The target is an archaeal CoA-binding domain-containing protein: MPLTSDDDIRSLLDVETIAVVGCSTTPGKAAHEIPAYLQRQGYEIVPINPFAEEILGVRAYDSLADVDQAIDLVDVFRPSEEVPSIVDEVLARHEARGDVEALWLQLGITHEATARAEEAGIRVVQDKCLKVEHQRLRG

The starting binder is a nanobody: QLQLVESGGGLVQAGGSMRLSCAASGSITNAVMGWHRQAPGKQRELVAAILDDLLYYDDSVKGRFTISRDNTKNTVYLQMNSLKVEDTAVYYCARRELGPIRPEYWGQGTQVTVSS

The site consists mostly of target loops. Binder residues V32 in CDR1 and A49, L51, L54 and Y56 in CDR2 gather around target F51, with both leucines also touching target P50. In CDR3, R96 and R102 form salt bridges with target D62 and hydrogen bonds to the nearby backbone.

Residues belong to the binder unless marked as the target's, and numbering runs sequentially along each chain, without an antibody scheme. None of these binders has been made or assayed, so all structures and binding effects are predictions.

## Mutant 1

Problem: What does L54->R/Y56->G do in CDR2?

Solution: Predicted binding is reduced. Both original side chains lie against target F51, and the mutant cannot be placed reliably. Glycine removes the ring at 56, a plausible cost, though the pair does not separate the edits.

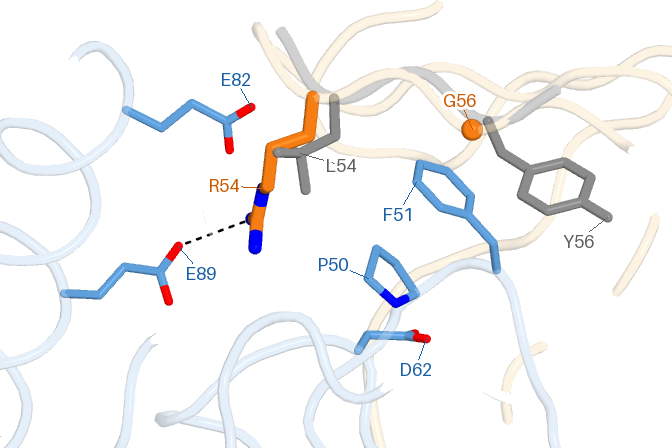
L54->R/Y56->G near target P50 and F51, with old side chains gray, new ones orange and target residues blue. Dashes in these pictures mark polar contacts in a single prediction; a bond that most other predictions lack is treated as absent in the text.

## Mutant 2

Problem: How does CDR3 respond to G99->H/R102->W?

Solution: Computed binding goes down. In the parent sequence, the G99 backbone hydrogen-bonds to target D62, while R102 engages target D62 and the backbone of target A60. The new contacts are uncertain, but tryptophan cannot form a salt bridge, and histidine may restrict the loop.

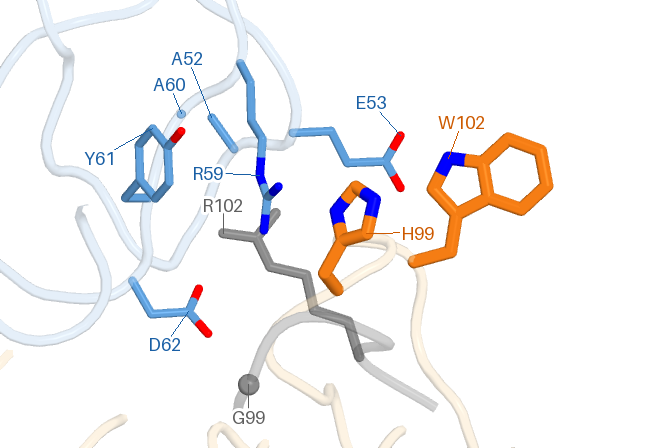
G99->H/R102->W overlaid on the parent pose, near target A60 and D62.

## Mutant 3

Problem: What about smaller residues in CDR3, with P100->G/R102->N?

Solution: This is a poorer predicted binder, with no dependable pose. P100 only grazes target R59, but glycine could loosen the loop. Asparagine lacks the reach and charge that R102 brings to target D62.

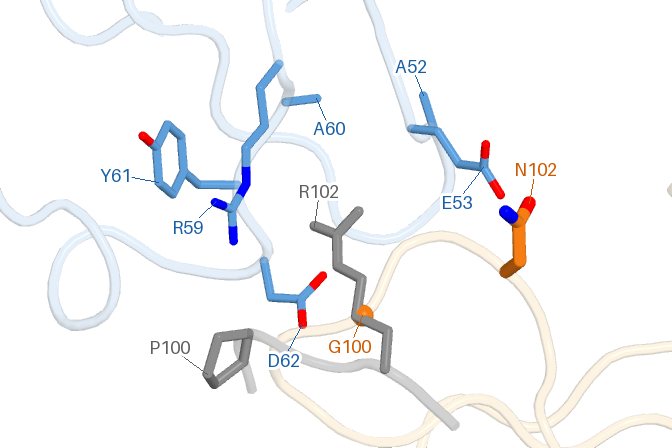
P100->G/R102->N overlaid on the parent pose, near target R59, A60 and D62.

## Mutant 4

Problem: What follows from Y56->H/E104->K, in CDR2 and CDR3?

Solution: Predicted binding is improved, and this becomes the parent sequence. Histidine keeps a ring against target F51. E104 sat near the equally negative target E53, so lysine probably relieves repulsion, although it makes little contact there. R102 also gains a hydrogen bond to the backbone of target A52. Either edit could contribute.

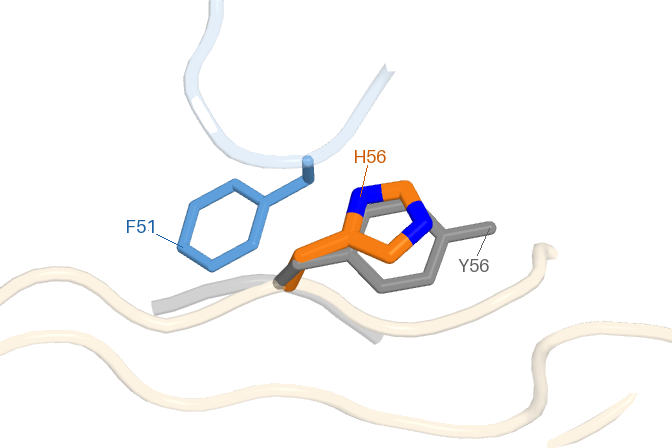
Y56->H beside target F51.

## Mutant 5

Problem: Does L98->I in CDR3 make a difference?

Solution: Computed binding goes down sharply. Leucine rests against target D62, whereas the isoleucine mutant has no reliable placement. The two are the same size, which suggests that branching next to the backbone suits this position poorly.

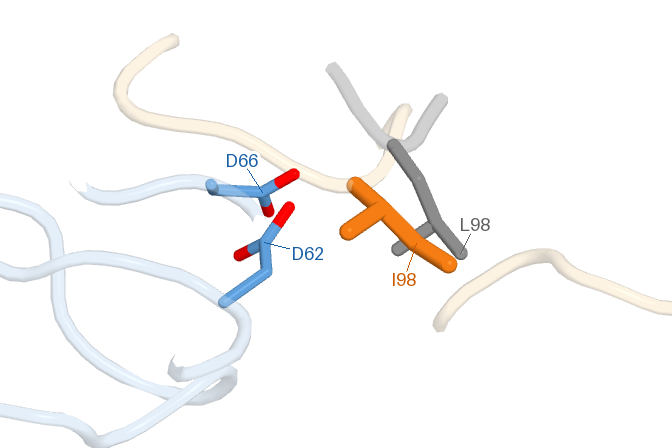
L98->I overlaid on the parent pose, near target D62 and D66.

## Mutant 6

Problem: How does L54->F fare in CDR2?

Solution: The mutant is predicted to bind far more weakly. L54 contacts target F51, and no clear pose emerges with phenylalanine. Both side chains are hydrophobic, so the broad, rigid ring may simply be the wrong shape.

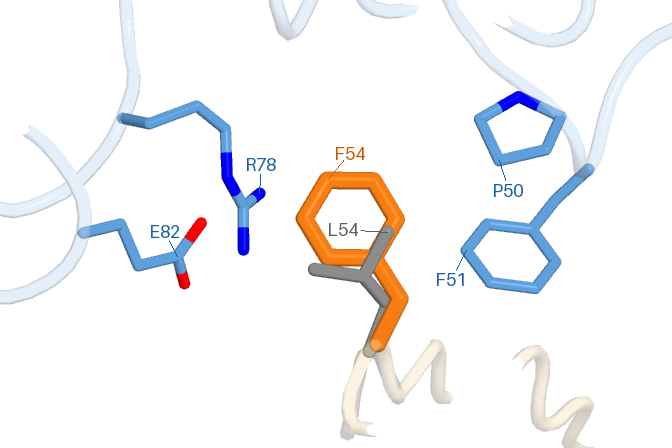
L54->F with target P50, F51 and R78.

## Mutant 7

Problem: What happens with aromatics in CDR3, through R96->W/R102->Y?

Solution: Predicted binding is greatly reduced. Both arginines pair with target D62. R96 also bonds to the backbone of target P50, and R102 to that of target A52 and A60. Where the rings would sit is unclear, but neither can supply the lost positive charge.

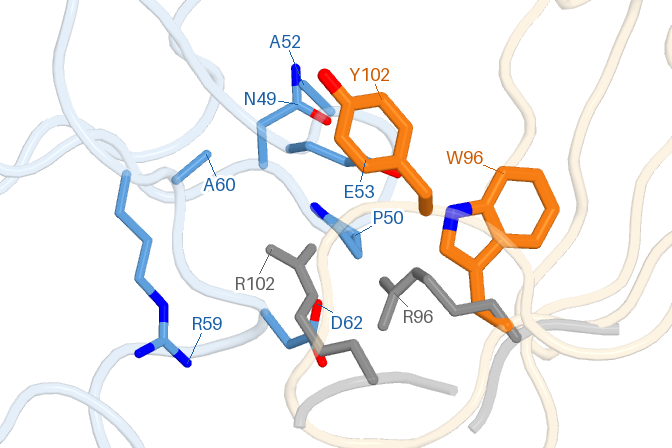
R96->W/R102->Y overlaid on the parent pose, near target P50, A52, A60 and D62.

## Mutant 8

Problem: What is the effect of L98->T/R102->K in CDR3?

Solution: The result is a much poorer predicted binder, and its pose is uncertain. Both original residues contact target D62. Threonine branches early, like isoleucine, while lysine keeps the charge but lacks arginine's broad hydrogen-bonding head. Either could be responsible.

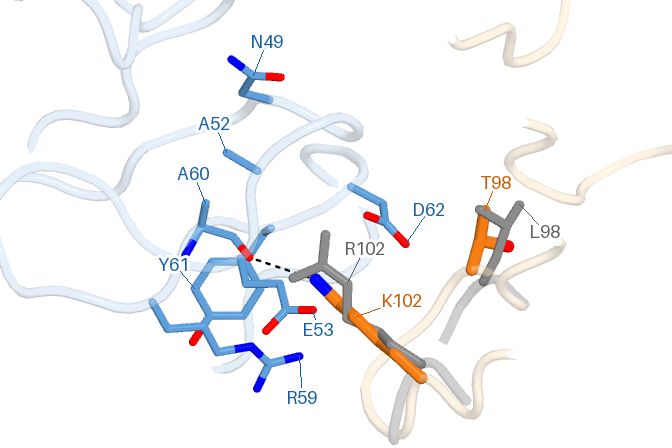
L98->T/R102->K with target A52, A60 and D62.

## Mutant 9

Problem: What comes of A31->V/L55->T, in CDR1 and CDR2?

Solution: Computed binding goes up, and both edits join the parent sequence. Before and after, position 31 has no consistent target contact and 55 only brushes target F51.

The changes appear in CDR3. K104 forms a salt bridge with target E53, and the G99 backbone bonds to target D62. R102 reaches the backbone of target N49 and no longer sits close to the positive target R59. The effect seems indirect, as the edited residues' own contacts do not explain it.

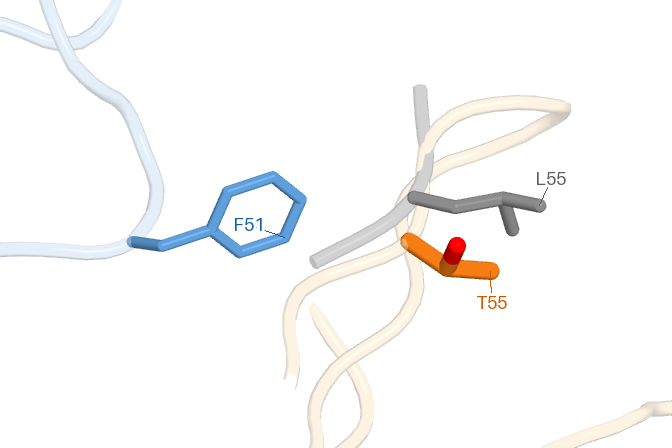
L55->T beside target F51.

## Mutant 10

Problem: How does CDR2 respond to L51->D/L54->Y?

Solution: The pair is predicted to diminish binding greatly, and gives no trustworthy pose. L51 covers target P50 and F51, and L54 also touches that ring. Aspartate would put a charge against this nonpolar patch, and tyrosine may share phenylalanine's difficulty at 54.

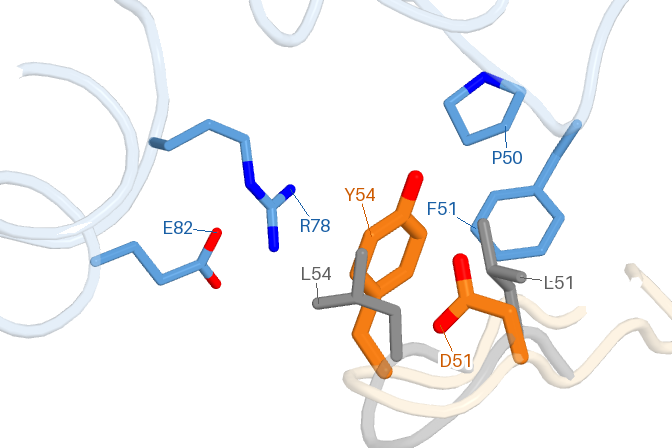
L51->D/L54->Y overlaid on the parent pose, near target P50 and F51.

## Mutant 11

Problem: What does I50->L/R102->K do, across CDR2 and CDR3?

Solution: Predicted binding is sharply reduced. Position 50 stays at the fringe of target F51. K102 retains the salt bridge to target D62 and the bond to target A60, but loses the backbone of target N49 and A52 and approaches the positive target R59. The P100 backbone bond to target R59 and the K104 bridge to target E53 also disappear.

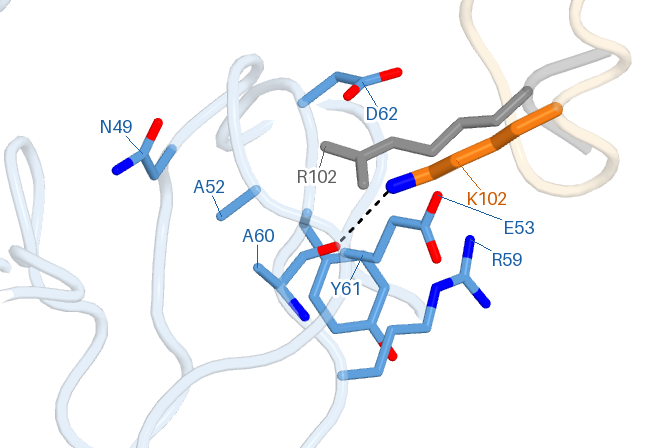
R102->K with target N49, A52, R59, A60 and D62.

## Mutant 12

Problem: What does R102->K do alone?

Solution: It too gives a far poorer predicted binder, this time without a settled pose. Charge alone appears insufficient here. Arginine's flat guanidinium group can donate hydrogen bonds in several directions, probably letting it hold the backbone of target N49, A52 and A60 while pairing with target D62.

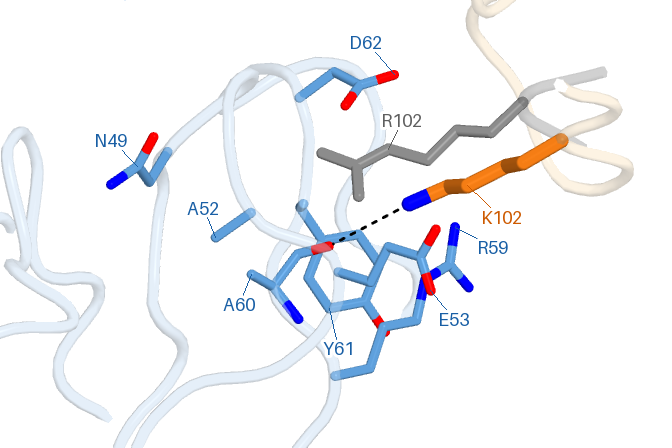
R102->K with target N49, A52, A60 and D62.

## Mutant 13

Problem: How does L51->Y/L54->R fare in CDR2?

Solution: Computed binding goes down steeply. Y51 touches target P50 and F51, as leucine did. R54 touches both too, close to the positive target R78. Farther away, R102 loses its bond to target N49, and K104 its bridge to target E53. The larger pair may shift the binder enough to disturb CDR3.

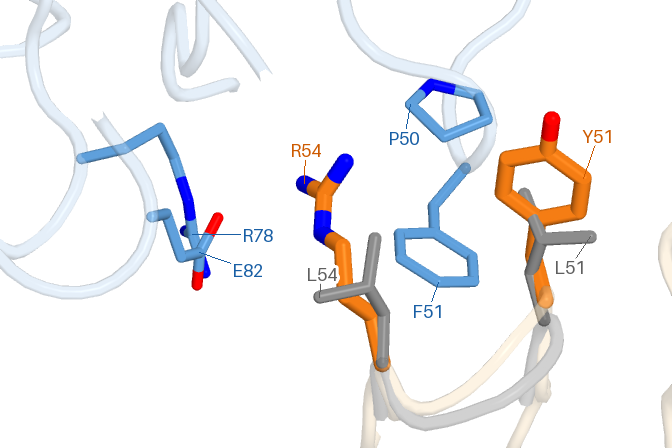
L51->Y/L54->R with target P50, F51 and R78.

## Mutant 14

Problem: What if V31->A/H56->Y restores the starting residues at these CDR1 and CDR2 positions?

Solution: The mutant is predicted to bind more weakly. Position 31 still lacks a steady contact, and tyrosine meets target F51 as histidine did, but R102 loses its bond to target N49. At least one of V31 and H56 appears useful, though their own contacts do not show why.

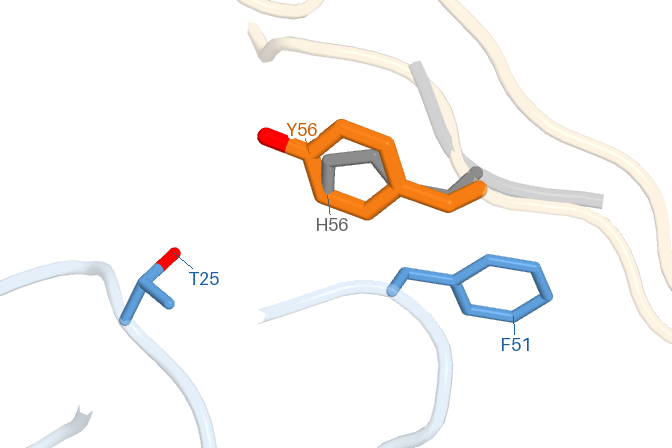
H56->Y with target T25 and F51.

## Mutant 15

Problem: What does L54->R do alone?

Solution: It is predicted to boost binding, and is kept. Where the parent's leucine touches target F51, arginine lies against both target P50 and F51. Its long, flexible chain may add enough packing to outweigh the nearby positive charge of target R78.

This points to L51->Y as the trouble in mutant 13, at least alongside R54. It also casts suspicion on Y56->G in mutant 1, although that had a different parent sequence.

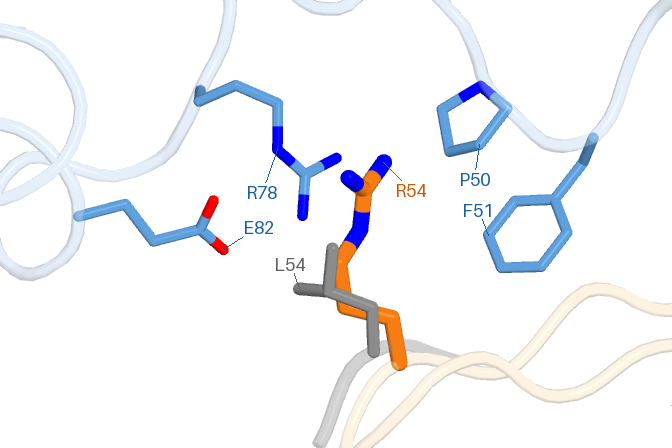
L54->R with target P50, F51 and R78.

## What this target wants

The best design carries A31->V/L54->R/L55->T/Y56->H/E104->K and is predicted to bind far more tightly than the start, with a confidently modelled interface.

Its sequence is: QLQLVESGGGLVQAGGSMRLSCAASGSITNVVMGWHRQAPGKQRELVAAILDDRTHYDDSVKGRFTISRDNTKNTVYLQMNSLKVEDTAVYYCARRELGPIRPKYWGQGTQVTVSS

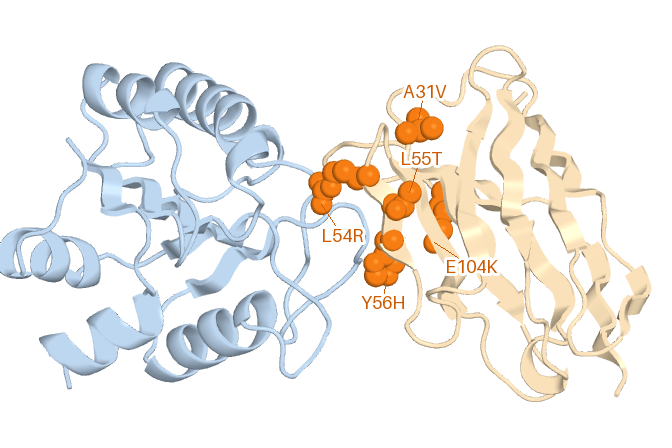
The final complex, with the target pale blue, the binder pale orange and side chains that differ from the start as orange spheres.

Around target P50 and F51, the predictions favor close packing from V32, A49, L51, R54 and H56. That means leucine at 51, a long, flexible side chain at 54 and a ring at 56. Mutants with aromatics at 54, aspartate or tyrosine at 51, or glycine at 56 all fare worse, though only phenylalanine at 54 is tried alone.

Around target D62, they favor arginines at 96 and 102, which combine salt bridges with hydrogen bonds to the target backbone. Even lysine is a poor substitute at 102, as is isoleucine for leucine at 98. G99 and P100 contribute through their own backbones.

At the edges, the predictions favor lysine over glutamate at 104, opposite target E53, along with V31 and T55. These arrive in paired edits, so their individual contributions remain uncertain.